The target is a thioesterase from Streptosporangium carneum.

Target sequence: MSDTRRHVFLRAVRFADVDSQGHVNNVRFFDYLEDARLEMFHLDLHREGETPFSGLVVARHEIDYRRPLTFRADPVRVESWVTEIKPVKFTLGYEIRDDETTFVRARSVLVAYNVERATPRRLEQHELDYLGRFLIAA

Starting antibody Fv, numbered sequentially along each chain: VH: EVKLQESGPGLVAPSQSLSITCTVSGFSLTSYGVNWVRQPPGKGLEWLGMIYRNGKTYYNSALKSRLSISKDNSKSQVFLKMNSLQTDDTARYYCARDLGRSTYKDTDYWGQGTSVTVSS VL: DIELTQSPASLAVSLGQRATISCRASKSDLFYWPLLLFWYQQKPGQPPKLLIYLRRNRASGVPDRFWGSGSGTDFTLNIHPVEEEDAATYYCQHEYKGRKTFGAGTKLEIK

Backbone model:
Amino acid sequence: MSDTRRHVFLRAVRFADVDSQGHVNNVRFFDYLEDARLEMFHLDLHREGETPFSGLVVARHEIDYRRPLTFRADPVRVESWVTEIKPVKFTLGYEIRDDETTFVRARSVLVAYNVERATPRRLEQHELDYLGRFLIAA
Amino acid sequence: EVKLQESGPGLVAPSQSLSITCTVSGFSLTSYGVNWVRQPPGKGLEWLGMIYRNGKTYYNSALKSRLSISKDNSKSQVFLKMNSLQTDDTARYYCARDLGRSTYKDTDYWGQGTSVTVSS
Amino acid sequence: DIELTQSPASLAVSLGQRATISCRASKSDLFYWPLLLFWYQQKPGQPPKLLIYLRRNRASGVPDRFWGSGSGTDFTLNIHPVEEEDAATYYCQHEYKGRKTFGAGTKLEIK
């Protein structure tokens, strides 16, 4: 049984992701992380009829390339969770993996913005409640 | 088997109202949202609006004042109502099931559409 | 509202070659609200069907010769190698704040 506090995004490995050395190019992994965030904070909430997060900006990425990922027919999992919540920002942890191998570990700091004013804003209660579903204390 | 089928009036006089029913089977309206999309003859697709699984609705902002979308979960029906029709509302009207909660190995499903002609 | 501009309006491609279709979004404030971008195929006389969701991910049953790329406001759909059954009109579509908009479409012909 997987950790129910992790969001799981199944991501196909595309031939276009692979470089001349036969591995997914390191920069392409940020696309995997971005796609996972788009599903977690926007599409999943839209499909529920809930308010998606508004005005999220990535302030920092940290990424460890643990094992090369080669082209394959089976998808990888992008597993995401929340490690820390502050008044105007939060931190995500990620793993890109299958059942046997962790290919990438990563972290991102996301800052909430007021879109109209282009300034940092406090996270709203419904956003805090949603983040809490995925919170794994470090 | 997932199916959607539109049923509408075919011909509508200008300034009148349009009502179309989308009857679905093979899935639950409590699990998936449904979109309404139209396509005028020889032209592209225009999104009209949708109803999410929780009943919340969103509309094309240019058409919002004329549109109403509702559903009856127990009858597996989604309803589109559009007021004040004009000849440029002539189109094929589709309902379409949105993606589910897990997107991997999922796809959308569309009805065949129903043709609506607005003629004076 | 966000407008989508597709280019070209039509193209003709030989069997086995690559087709590239572009979609550009009009809004510059997408930095704060990410654009959810989708691609659809509509064959003559048929309803549309989903090809690509969330910019780059293939829907169920879509062959791997279809692939999406791009970010920000500029996106592409690629088809390689092009096959006879690919003759269709292709639409990009975005979702923004719960609302959706289609591009005008790009017609692909096999020459």

Every structure and outcome here comes from computation, so the verdicts reflect predicted interfaces rather than measured affinities.

## Variant 1: heavy-chain Arg53

Changing heavy-chain Arg53 to Asn is predicted to be harmless but no improvement, so the starting design remains the baseline. In CDR-H2, the arginine lies against target Arg47 and forms a salt bridge with target Glu48, while asparagine only grazes that patch. The salt bridge appears dispensable in this setting.

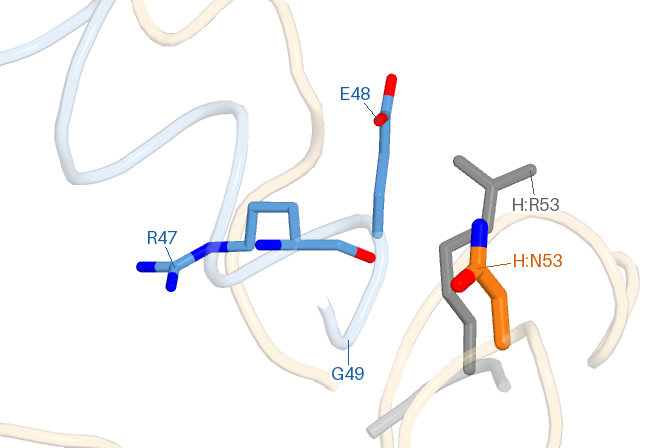
Heavy-chain Arg53 (gray) to Asn (orange), with target Arg47, Glu48 and Gly49 in blue. Here and below, any dashes link polar atoms that lie close in one sampled model; the text follows the consensus of the predictions, so the two can differ.

## Variant 2: light-chain Trp33

Light-chain Trp33 to Glu is favored by the calculation and joins the baseline. The CDR-L1 tryptophan rests on target Pro52, Phe53 and Ser54. Glutamate hydrogen-bonds to Ser54 and touches target Val115, suggesting that a polar partner suits this loop better than a bulky ring.

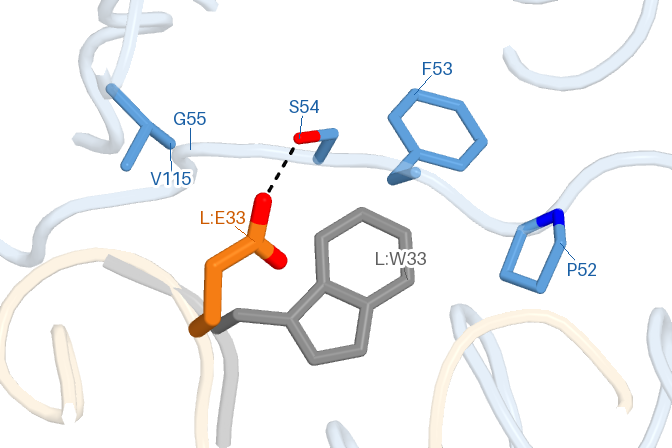
Light-chain Trp33 to Glu, with target Pro52, Phe53, Ser54 and Val115.

## Variant 3: light-chain Tyr32 and Arg56

With light-chain Tyr32 to Phe and Arg56 to Lys, the design is less likely to bind, by the model, and neither edit is kept. Phenylalanine preserves the tyrosine's backbone hydrogen bond with target Gly55 and its contacts with target Val57, Tyr113, Val115 and Ala118. In CDR-L2, lysine trades the arginine's salt bridges with target Glu34 and Asp35 for a bridge to Asp31. That trade is the likelier cause, although the edits are not separated.

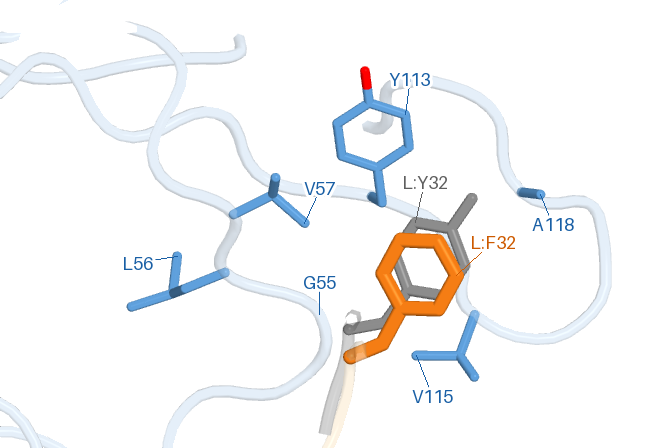
Light-chain Tyr32 to Phe, with target Gly55, Val57, Tyr113, Val115 and Ala118.

## Variant 4: light-chain Phe38

Light-chain Phe38 to Asp is predicted to be very harmful, and the baseline stands. This CDR-L1 ring only brushes target Leu43 and Arg47, and aspartate makes no lasting target contact. So little lost contact hardly explains the penalty; the ring may also support the antibody's own loops.

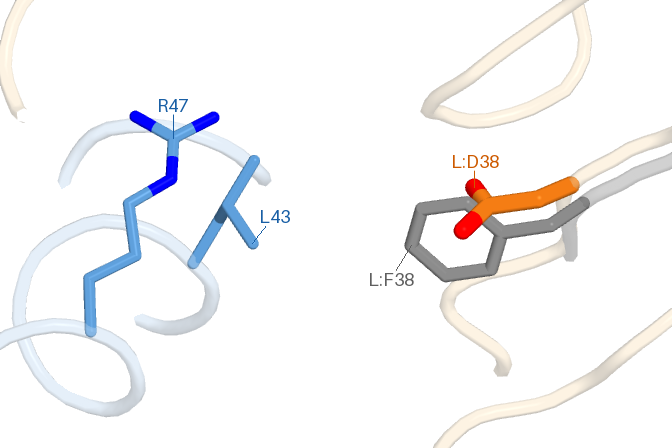
Light-chain Phe38 to Asp, with target Leu43 and Arg47.

## Variant 5: heavy-chain Lys56

Heavy-chain Lys56 to Tyr is inferior by the score and is dropped. Both side chains sit at the fringe of the interface in CDR-H2, just reaching target Gly49. The contacts do not explain the decline.

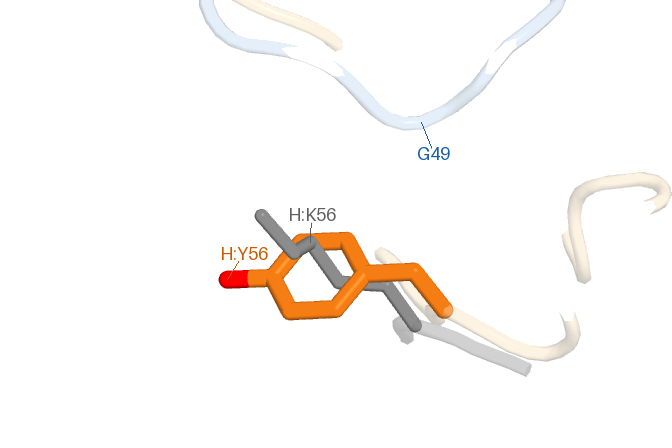
Heavy-chain Lys56 to Tyr, with target Gly49.

## Variant 6: light-chain Leu36

The calculation disfavors light-chain Leu36 to Phe, so leucine stays. From CDR-L1, leucine nestles against Leu38 and His42 on a target helix. Phenylalanine contacts target His42 and His46 instead, suggesting that the larger ring cannot keep the hydrophobic fit at Leu38.

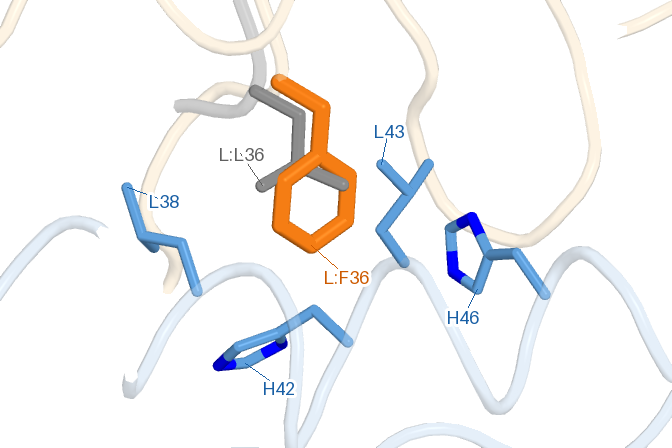
Light-chain Leu36 to Phe, with target Leu38, His42, Leu43 and His46.

## Variant 7: heavy-chain Tyr52

Heavy-chain Tyr52 to Ala makes the design more likely to bind, by the model, and is carried forward. The CDR-H2 tyrosine covers target His46, Arg47 and Gly49, which alanine scarcely reaches. However, heavy-chain Arg53 and Asn54 gain backbone-to-backbone hydrogen bonds with target Arg47 and Glu48, respectively, and heavy-chain Met50 now meets His46. Removing the ring probably lets the loop settle closer.

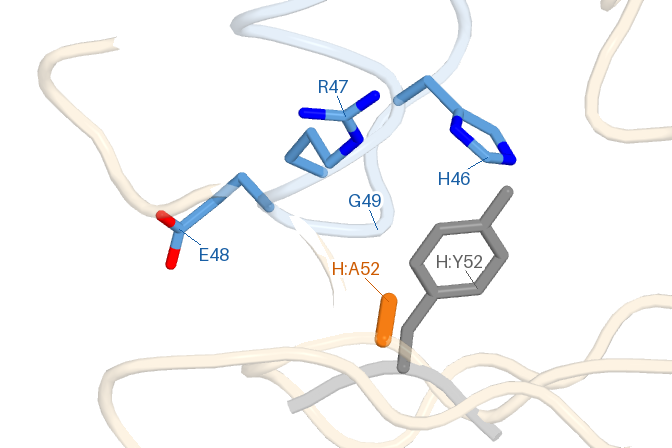
Heavy-chain Tyr52 to Ala, with target His46, Arg47, Glu48 and Gly49.

## Variant 8: heavy-chain Arg53 and light-chain Leu36

Pairing heavy-chain Arg53 to Tyr with light-chain Leu36 to Tyr is far inferior by the score, and both are discarded. Position 53 loses its salt bridge to target Glu48 and its backbone bond to target Arg47, while heavy-chain Asn54 loses hydrogen bonds to the target backbone. Light-chain Tyr36 keeps the leucine's contacts and adds a hydrogen bond to target His42. The CDR-H2 losses are a plausible cause, but extra bulk at light-chain position 36 may contribute.

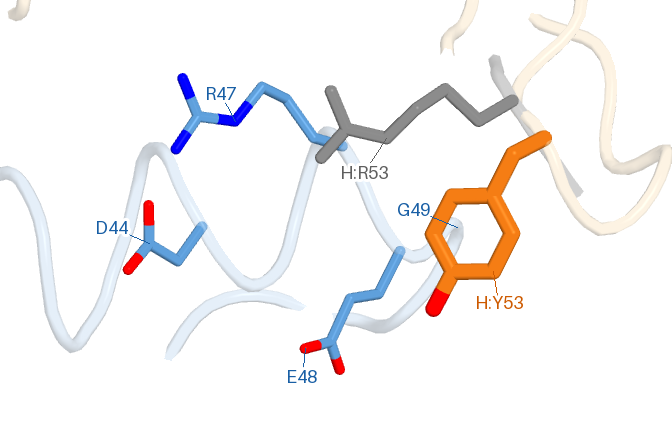
Heavy-chain Arg53 to Tyr, with target Asp44, Arg47, Glu48 and Gly49.

## Variant 9: heavy-chain Arg53

Heavy-chain Arg53 to Asp is strongly disfavored by the calculation, leaving the baseline unchanged. Aspartate still touches target Glu48, but the salt bridge disappears, along with the backbone bonds gained in variant 7. Since neutral asparagine is tolerated in variant 1, repulsion from Glu48 is a reasonable explanation, though that comparison predates heavy-chain Ala52.

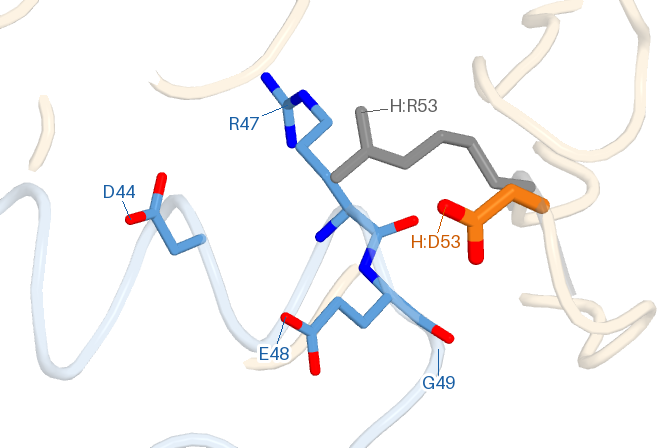
Heavy-chain Arg53 to Asp, with target Asp44, Arg47, Glu48 and Gly49.

## Variant 10: heavy-chain Thr103 and light-chain Phe31

Together, heavy-chain Thr103 to Tyr and light-chain Phe31 to Glu are about level with the baseline by the score, and are not adopted. In CDR-H3, tyrosine exchanges a hydrogen bond to target Glu39 for one to the backbone of target Leu10, and leans on neighboring Phe9. In CDR-L1, glutamate gives up the ring's contact with target Val57. The effects may cancel, or both may be small.

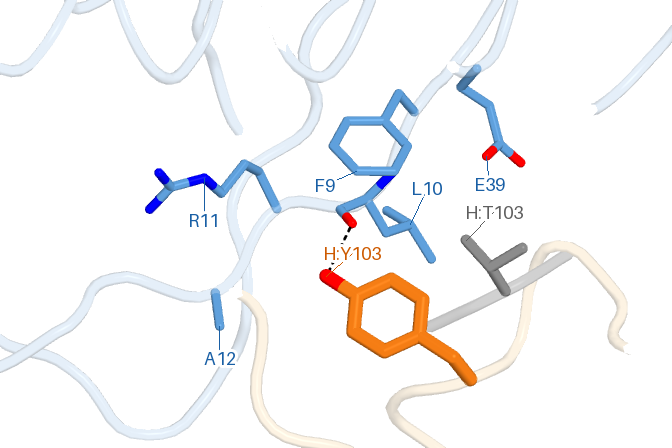
Heavy-chain Thr103 to Tyr, with target Phe9, Leu10 and Glu39.

## Variant 11: light-chain Leu36 and Glu95

Light-chain Leu36 to Arg plus Glu95 to Asp leaves the design much less likely to bind, by the model, so the baseline holds. Arginine hydrogen-bonds to target His42 but brings a charge beside the target's hydrophobic Leu38 and Leu43. In CDR-L3, the shorter aspartate loses the glutamate's hydrogen bond to target His46 and salt bridge with target Arg47. Heavy-chain Asp98 also loses its bridge to Arg47. Either edit could be responsible.

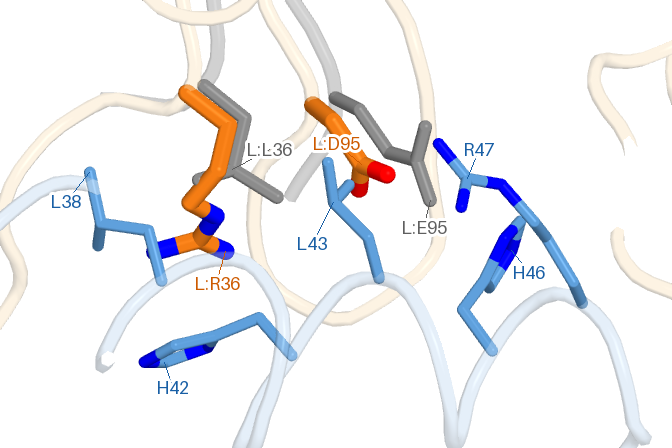
Light-chain Leu36 to Arg and Glu95 to Asp, with target Leu38, His42, Leu43, His46 and Arg47.

## Variant 12: heavy-chain Arg53 and Arg101

The combination of heavy-chain Arg53 to Lys and Arg101 to Lys is predicted to be helpful, and both enter the baseline. Both arginines form salt bridges with target Glu48; afterward Lys53 keeps its bridge, while Lys101 in CDR-H3 only skims the target. CDR-H2 loses its backbone-to-backbone bonds, but the backbones of heavy-chain Leu99 and Gly100 now bond to target Arg47, and heavy-chain Ser102 meets target Phe9. A better-seated CDR-H3 may explain the gain, which cannot be assigned to either edit alone.

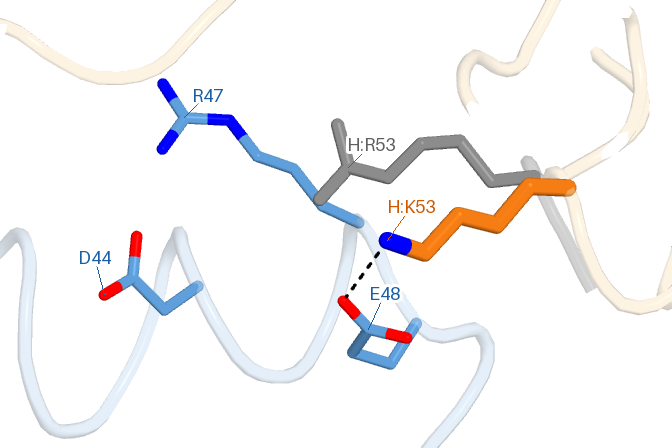
Heavy-chain Arg53 to Lys, with target Asp44, Arg47 and Glu48.

## Variant 13: light-chain Tyr32 and Leu35

Light-chain Tyr32 to Leu with Leu35 to Arg is inferior by the score, and neither is retained. Leucine at position 32 still touches target Val115 and Ala118, but loses Val57, Tyr113 and the backbone bond with Gly55. Position 35 goes from no stable contact to a glancing one with target Leu38. Losing the ring seems the likelier cost, though the added charge is not tested separately.

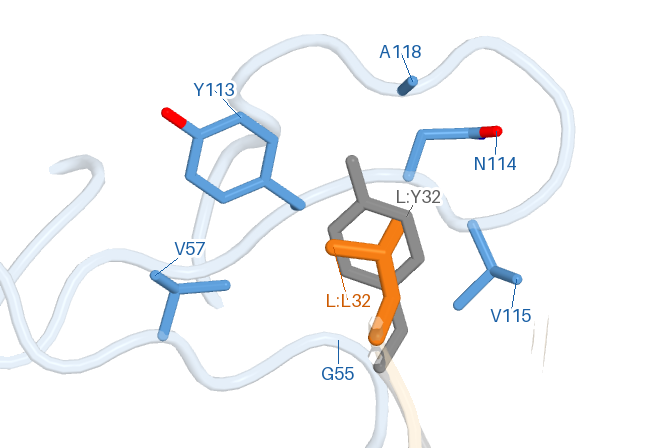
Light-chain Tyr32 to Leu, with target Gly55, Val57, Tyr113, Val115 and Ala118.

## Variant 14: light-chain Tyr32 and Arg56

Combining light-chain Tyr32 to Leu and Arg56 to Lys is predicted to be very harmful, and the baseline is kept. Leucine contacts only target Tyr113 and Val115. Lysine bridges to target Asp31 alone, where arginine also engages Glu34 and Asp35. The antibody shifts on the target, perhaps because two anchors weaken at once.

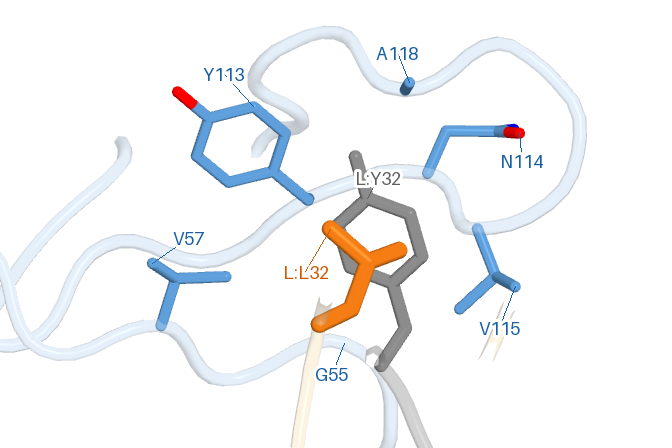
Light-chain Tyr32 to Leu, shown with target Gly55, Val57, Tyr113 and Val115.

## Variant 15: light-chain Phe38

The calculation strongly disfavors light-chain Phe38 to Gln, so phenylalanine stays. In this baseline the ring presses against target Leu43, whereas glutamine finds no stable target partner. Heavy-chain Ser102 also loses its hold on target Leu10. With both aspartate and neutral glutamine faring poorly, the problem is probably loss of the hydrophobic ring more than charge.

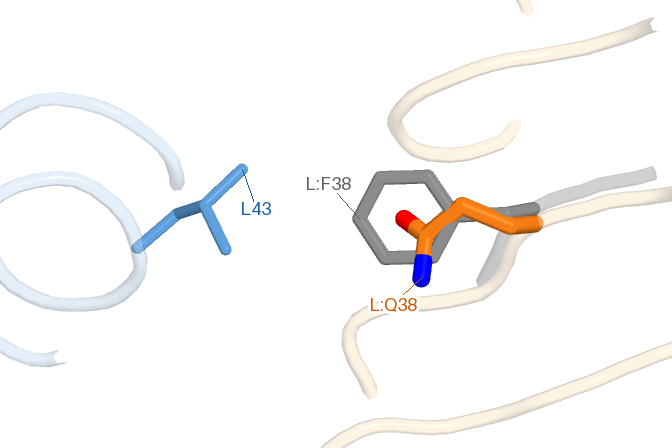
Light-chain Phe38 to Gln, with target Leu43.

## What the predictions favor

The best design is variant 12, which is far superior to the start by the score. It carries light-chain Trp33 to Glu and heavy-chain Tyr52 to Ala, Arg53 to Lys and Arg101 to Lys.

Final sequence: VH: EVKLQESGPGLVAPSQSLSITCTVSGFSLTSYGVNWVRQPPGKGLEWLGMIAKNGKTYYNSALKSRLSISKDNSKSQVFLKMNSLQTDDTARYYCARDLGKSTYKDTDYWGQGTSVTVSS VL: DIELTQSPASLAVSLGQRATISCRASKSDLFYEPLLLFWYQQKPGQPPKLLIYLRRNRASGVPDRFWGSGSGTDFTLNIHPVEEEDAATYYCQHEYKGRKTFGAGTKLEIK

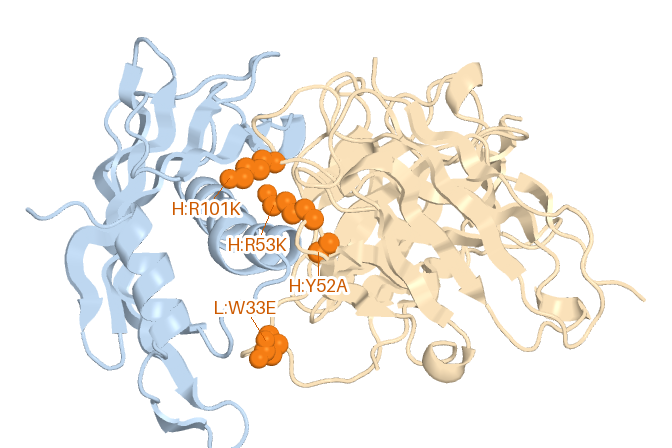
The final complex, with the target in pale blue, the antibody in pale orange and side chains that differ from the start as orange spheres.

The light chain supplies much of this confidently modelled interface. There, the predictions favor an aromatic ring at position 32 against target Val57 and Tyr113, glutamate at 33 for target Ser54, and hydrophobic Leu36 and Phe38 along the target's Leu38, His42 and Leu43. They also favor light-chain Arg56 across target Asp31, Glu34 and Asp35, and light-chain Glu95 beside target His46. The evidence for positions 32, 56 and 95 comes only from paired edits.

On the heavy chain, the predictions favor a small residue at 52 and lysines at 53 and 101 together, with Lys53 meeting target Glu48 and the CDR-H3 backbone holding target Arg47. They argue against an acid at heavy-chain 53, tyrosine at heavy-chain 56, bulkier residues at light-chain 36 and polar replacements for light-chain Phe38.